A phenylalanine, the first of two side by side on a helix near the C-terminus, is the most distinctive residue at this site on a putative antibiotic synthesis protein from Sodalis praecaptivus. The binder is a 122-residue nanobody, numbered sequentially rather than by an antibody scheme.

Target (possibly a single domain): MTADYIRKLIYKIACDTTGEAVEMINASGRLTIPARDAIEFMVRLEALLDCSLGWTRYQPLTISVDELTDIVHRAYHARASAGKAFFSYHP

Starting nanobody: QVQLQESGGGSVQPGGSLTLSCAASGYTFSELYRGWFRQAPGKENEGVAAISTDGGETTYADSVKGRFTISRDNAKDTVYLRMNSLKPEDTAIYYCASLVYNSETGEDEMYWGQGTQVTVSS

The predicted pose of the binder on its target:
């Protein structure tokens, strides 16, 4: 799962969920998704990635596409090894 | 920024059970793991249990395997530690911790709760 693939999924789902044109989102580089659509957006993203991001809040989603892509990419690829890293952290 | 609040600590007799809770507020998408560390008097912090954000991966310290169970309820942004068959050696302050990816720095950061006391004595 590459960052480029994740970015393309984010654009596609955002357009499908909000009805906005890809060109409008691409011009700003930001997602602004009303609360009523944000849950559907996240559910669809998680289903396609087969990866839970834990989004259950009824609130708007306002974030740059690049930032969301980085977060999803990190969460998707680090799951298998991050448990060991968690116990390695020292106060 | 993420804030963590532990609850459920207390005193029990050996062999007893407790369940700790760790509720998050100010949460972002970037949490990778949430879990528990503990510090007994005069000892260093040790990891106890960890669970991935989706709940699909869990990790336990050897000293608690088979006795402790970590779980999460993402609808409530809360992680639980069910502690069974408690021993005096489990007496400690238990800290919730959250491993969060910071997309601005590209580094993982650890956030800590304030701690809750668990005491196992007869």

All structures and outcomes here come from computation, not experiment. Each variant is compared with the working design, meaning the best so far. Mutations are always in the binder.

Tyr33Arg + Gly35Gln changes CDR1 of the starting design, which has no reliable pose and so no contacts to describe. My read is a probable loss in predicted affinity. The variant doesn't settle on the target either, leaving the result unexplained.

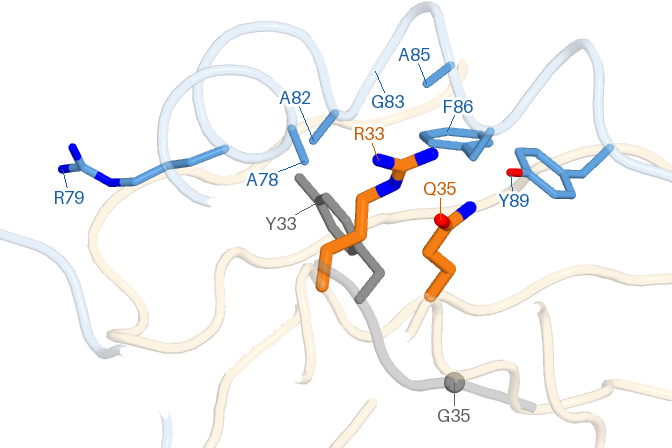
Tyr33Arg + Gly35Gln with target Ala78, Ala82 and Phe86; old side chains are gray, new ones orange and target residues blue. Each close-up shows one of several predicted models, with close polar atoms joined by dashes; only those that persist from model to model count as bonds in the text.

Gly35Trp + Ser98Ile adds hydrophobic bulk to CDR1 and CDR3, again with no known contacts beforehand. The short version: likely worse binding in the model. Placement remains uncertain, and the starting design stays.

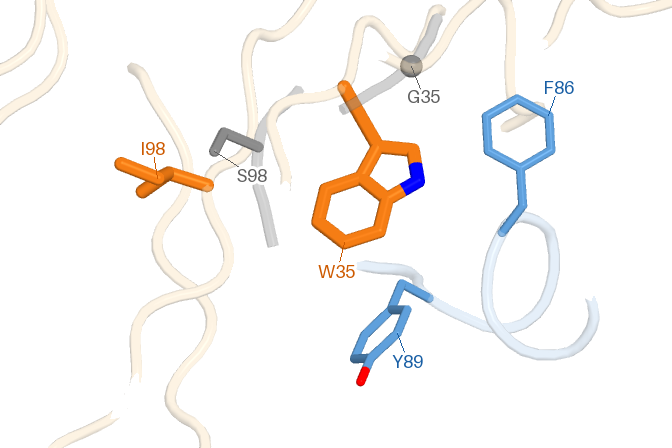
Gly35Trp + Ser98Ile with target Phe86 and Tyr89.

Thr53Ile + Asp54Ala replaces two polar CDR2 residues of that unplaced design. The predicted consequence is greatly strengthened binding. A pose emerges, with Ile53 grazing target Ser52 and Gly54, while Ala54 rests against target Cys51 and Arg79 and makes a backbone-to-backbone hydrogen bond with target Ser52. Shedding polar groups may make the loop easier to bury, though I can't separate the two mutations. Both enter the working design.

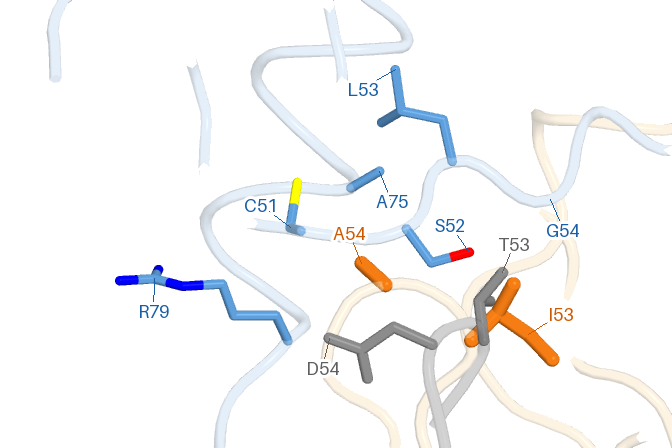
Thr53Ile + Asp54Ala with target Cys51, Ser52, Gly54 and Arg79.

Tyr27Gly + Ser52Asp alters a CDR1 tyrosine that brushes target Arg57 and a CDR2 serine that lies against target Arg79, hydrogen-bonding to its backbone. As a result, predicted affinity decreases sharply. Gly27's backbone bonds to Arg57, but Asp52 only skims target Ala78, Arg79 and Ala80. Aspartate cannot donate a hydrogen bond as serine does, which may be part of the cost.

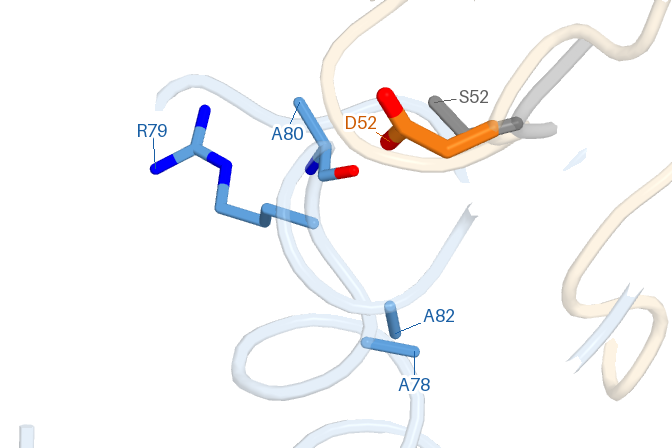
Ser52Asp with target Ala78, Arg79 and Ala80.

Tyr27Trp + Tyr33Asp revisits the light contact with target Arg57 and replaces a ring that spans target Ala78, Ser81, Ala82, Ala85 and Phe86, bonding to the Ala78 backbone. I'd annotate it as affinity-reducing in the model. Trp27 gains packing on target Trp55 and Arg57, but Asp33 keeps only Phe86, and binder Phe37 loses target Phe87. A charge on this largely nonpolar face is my suspect.

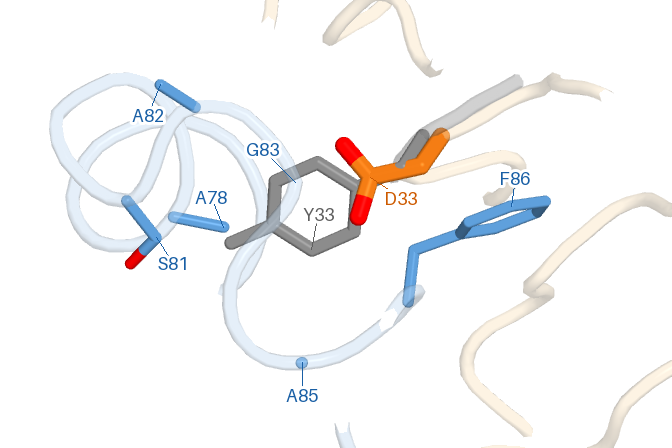
Tyr33Asp with target Ala78, Ala82, Ala85 and Phe86.

Tyr33Arg + Arg34Thr changes the same tyrosine and its neighbor, which is just within reach of target Phe86. Here I read a large predicted loss in affinity. The binder no longer docks convincingly. Arginine may suit the nonpolar patch poorly, or Arg34 may support the binder's fold.

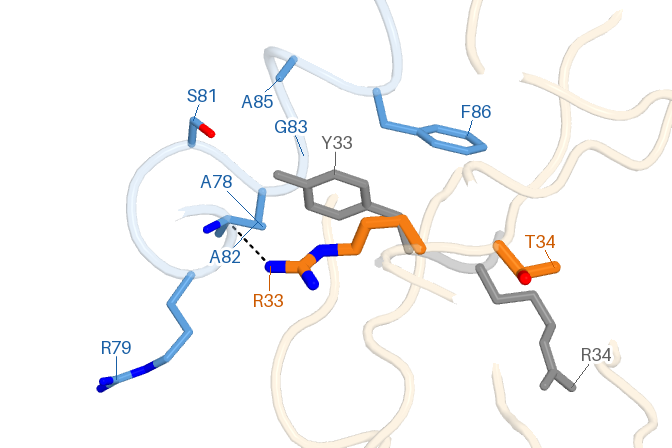
Tyr33Arg + Arg34Thr with target Ala78, Ala82 and Phe86.

Gly55Glu puts an acid where CDR2 only grazes target Arg79. In short, modelled binding is likely worse. Glu55 forms a salt bridge with Arg79, but binder Ser52 loses its bond to that residue's backbone and Ala54 loses its packing there. The ion pair apparently doesn't pay for disturbing the loop.

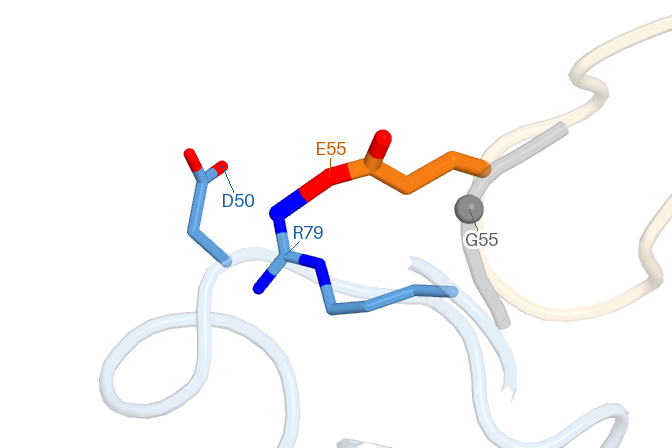
Gly55Glu with target Asp50 and Arg79.

Gly26Asn + Ile51Val changes residues in marginal contact with target Arg57 and Ala82, respectively. The consequence is stronger predicted binding. Neither new residue holds a steady contact, so the effect looks indirect. Binder Gly55 takes over from Ala54 the backbone bond with target Ser52, framework Arg72 bonds to the backbone of target Gly54, and Tyr33 bonds to target Ser81, although binder Ser52 loses its Arg79 bond. Both mutations are carried forward.

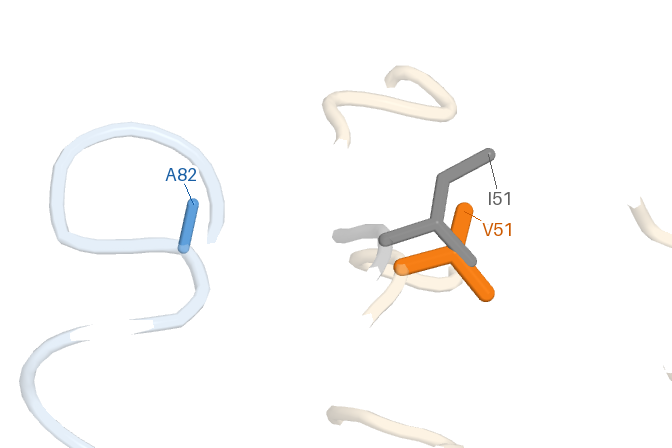
Ile51Val with target Ala82.

Gly55Glu comes up again, now with the glycine bonded backbone-to-backbone to target Ser52. Predicted affinity decreases steeply. The salt bridge to target Arg79 forms again, but the backbone bond goes, and binder Tyr33 loses its packing on target Ala78 and Ala82. Both results suggest the loop needs glycine's small size or backbone freedom more than a complementary charge.

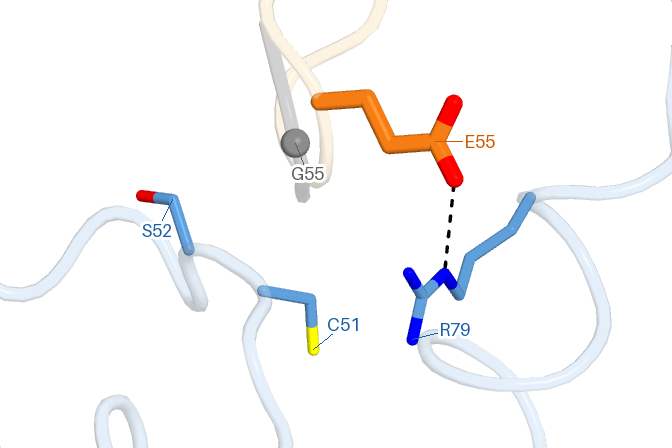
Gly55Glu with target Cys51, Ser52 and Arg79.

Tyr33Ala removes a ring that covers target Ala78, Ala82, Ala85 and Phe86 and hydrogen-bonds to Ser81 and the Ala78 backbone. This one counts as affinity-enhancing in the model. Ala33 touches just Ala82 and Phe86, but binder Ser52 regains its bond to the backbone of target Arg79, Ala54 packs on Arg79 again, and Thr59 meets target Phe87. A small nonpolar side chain probably lets CDR2 seat better. Ala33 joins the working design.

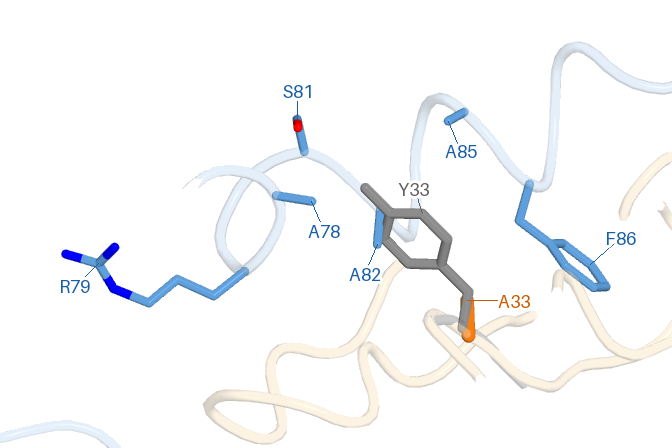
Tyr33Ala with target Ala78, Ser81, Ala82 and Phe86.

Ser52Glu replaces the binder serine bonded to the backbone of target Arg79. My read is a probable large drop in computed affinity. Glu52 reaches target Ala80 and Ala82 instead, bonding to the Ala80 backbone, while binder Thr59 leaves target Gly83. Together with the aspartate variant, this suggests the spot prefers a short, neutral hydrogen-bond donor to an acid.

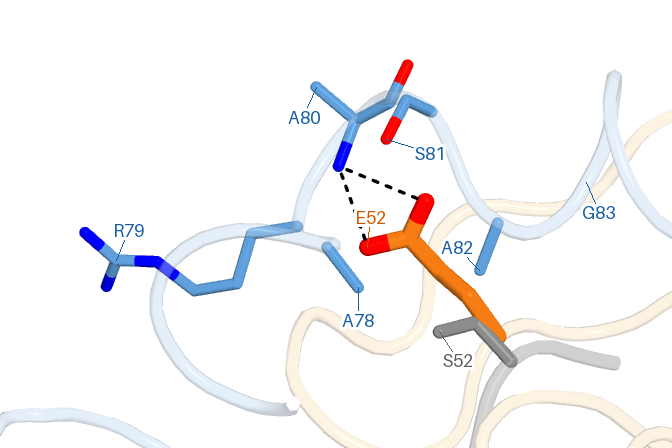
Ser52Glu with target Arg79, Ala80, Ala82 and Gly83.

Gly106Arg changes a CDR3 position with no consistent target contact. The short version: likely no change in predicted binding. Arg106 only brushes target Asp70, presumably too loosely for the opposite charges to matter, so the glycine stays.

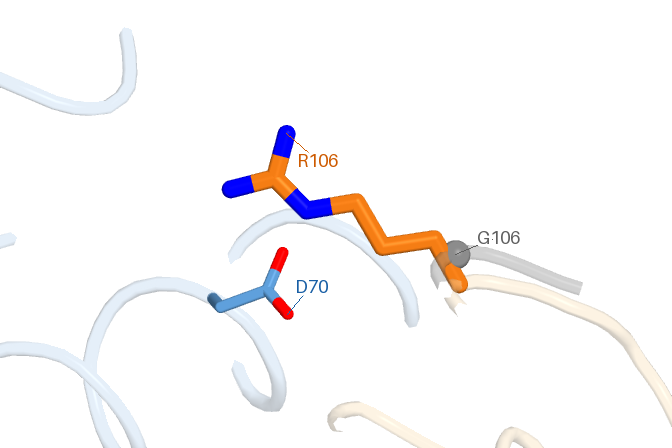
Gly106Arg with target Asp70.

Ser30Phe + Gly35Ala enlarges CDR1 residues that lightly touch target Ile71 and Phe86, respectively. The predicted consequence is severely weakened binding. No dependable pose remains. Either addition could crowd a close fit, but there are no contacts to tell me which.

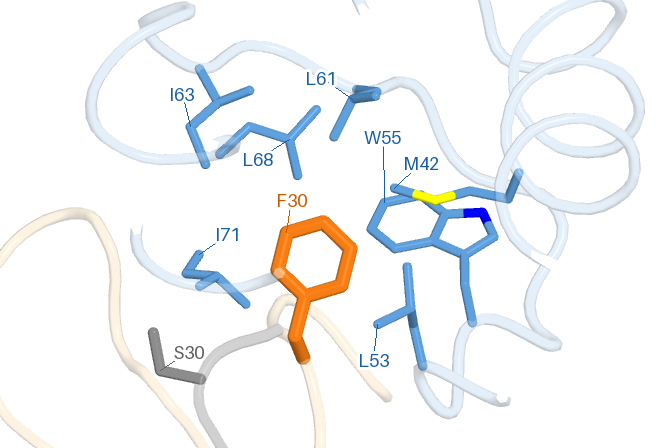
Ser30Phe with target Trp55, Leu61, Ile63 and Ile71.

Ala33Arg + Leu99Glu puts charges in place of an alanine on target Ala82 and Phe86 and a CDR3 leucine on target Ala85, Phe86 and Tyr89. Modelled affinity decreases as a result. Arg33 bonds to the backbone of target Ala78 but approaches the like charge of target Arg74. Glu99 retains only Phe86, which binder Ala97 no longer touches. Repulsion and lost hydrophobic packing could both contribute.

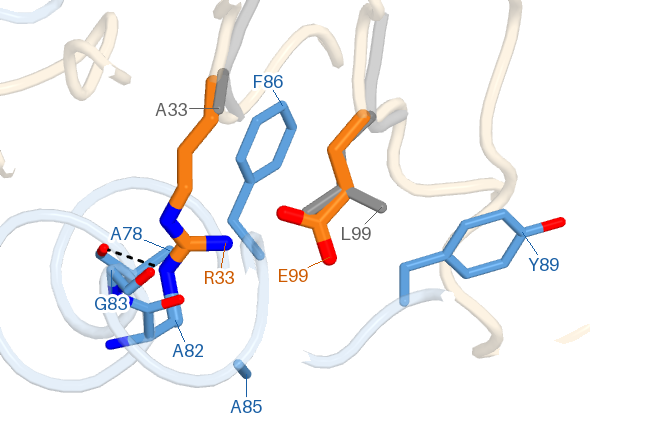
Ala33Arg + Leu99Glu with target Ala78, Ala85, Phe86 and Tyr89.

Leu99Tyr + Tyr101Lys changes that leucine and a tyrosine that lies against target Asp70 and Arg74, hydrogen-bonding to Asp70. My annotation is strongly affinity-reducing, as predicted. The model can no longer place the binder with confidence. Tyr99 may be too large, and Lys101 trades a ring for a positive charge near Arg74, but neither is tested alone.

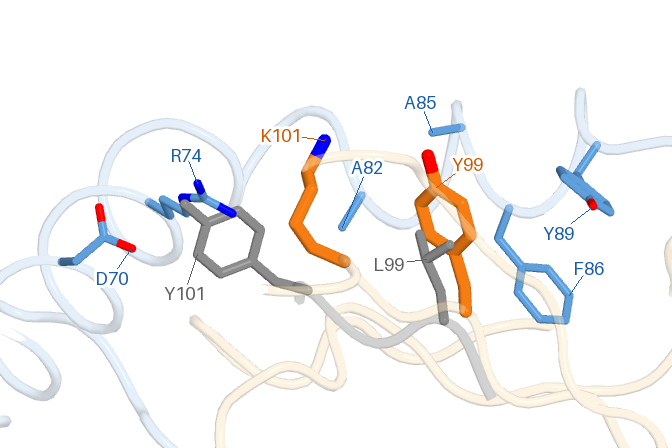
Leu99Tyr + Tyr101Lys with target Asp70, Arg74, Phe86 and Tyr89.

Ala97Tyr + Ser103Phe puts rings where alanine meets target Phe86 and serine hydrogen-bonds to target Glu67. I read this as a major loss in predicted affinity. The pose again becomes unreliable, plausibly through crowding at Phe86, loss of the hydroxyl beside Glu67, or both.

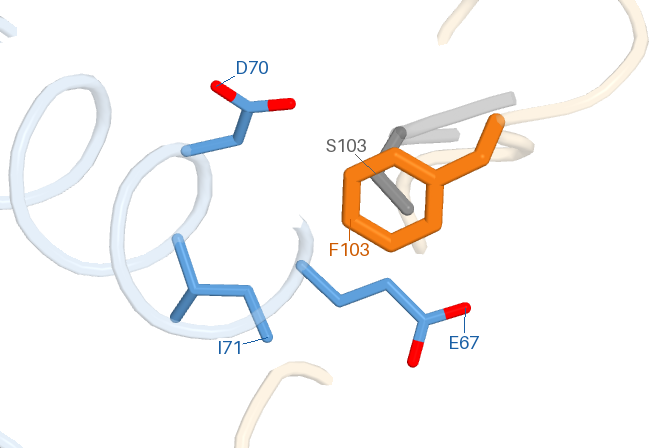
Ser103Phe with target Glu67, Asp70 and Ile71.

Gly35Tyr adds a ring where the glycine just reaches target Phe86. In brief, the model expects worse binding. Tyr35 packs on Phe86 and bonds to the backbone of target Ala82, but binder Ala33 and Ala97 both lose Phe86, and Asp77 loses its packing on target Arg57. The ring seems to displace its neighbors. Every variant that enlarges position 35 fares worse, consistent with Phe86 needing that space, though only this one isolates the position.

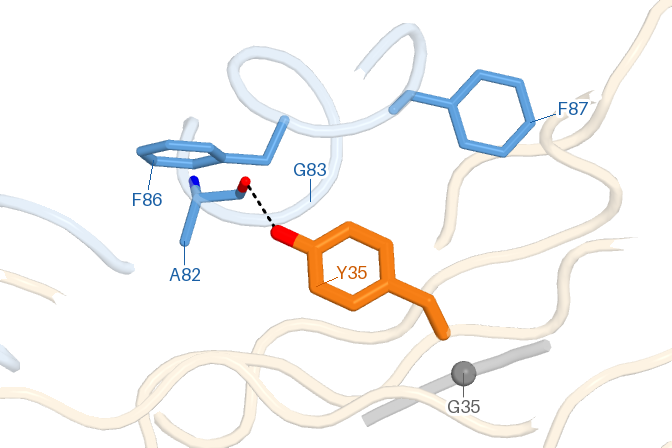
Gly35Tyr with target Ala82, Gly83, Phe86 and Phe87.

The best design overall is Gly26Asn + Tyr33Ala + Ile51Val + Thr53Ile + Asp54Ala. It is predicted to bind far better than the start, with a moderately confident interface.

Its sequence: QVQLQESGGGSVQPGGSLTLSCAASNYTFSELARGWFRQAPGKENEGVAAVSIAGGETTYADSVKGRFTISRDNAKDTVYLRMNSLKPEDTAIYYCASLVYNSETGEDEMYWGQGTQVTVSS

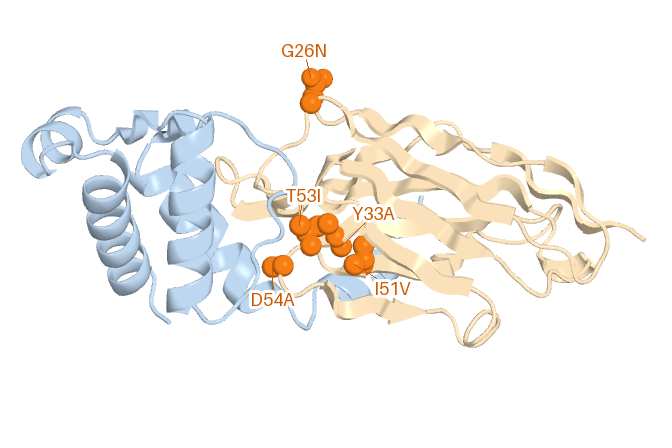
The final complex, with the target pale blue, the binder pale orange and side chains that differ from the start as orange spheres.

For this target, the predictions favor a roomy nonpolar cradle for Phe86 and its neighbors Phe87 and Tyr89. The binder supplies it with small residues at Ala33, Gly35, Ala50 and Ala97, flanked by Phe37, Leu99 and Met110. In CDR2 they favor a hydroxyl at binder position 52 for the backbone of target Arg79, nonpolar residues at 53 and 54, and glycine at 55 against the backbone of target Ser52.

Around that core, the modelled interface uses binder Tyr101 and Ser103 to hydrogen-bond to target Asp70 and Glu67. Binder Asp77 and Asp108 pair with target Arg57 and Arg74, and binder Phe29 covers target Trp55 and Leu61, though these three binder residues are never varied.

The predictions argue against charges at binder positions 33 and 99, acids at 52 and 55 even with target Arg79 nearby, and extra bulk around target Phe86. Here, a side chain that gains contacts of its own often costs its neighbors theirs.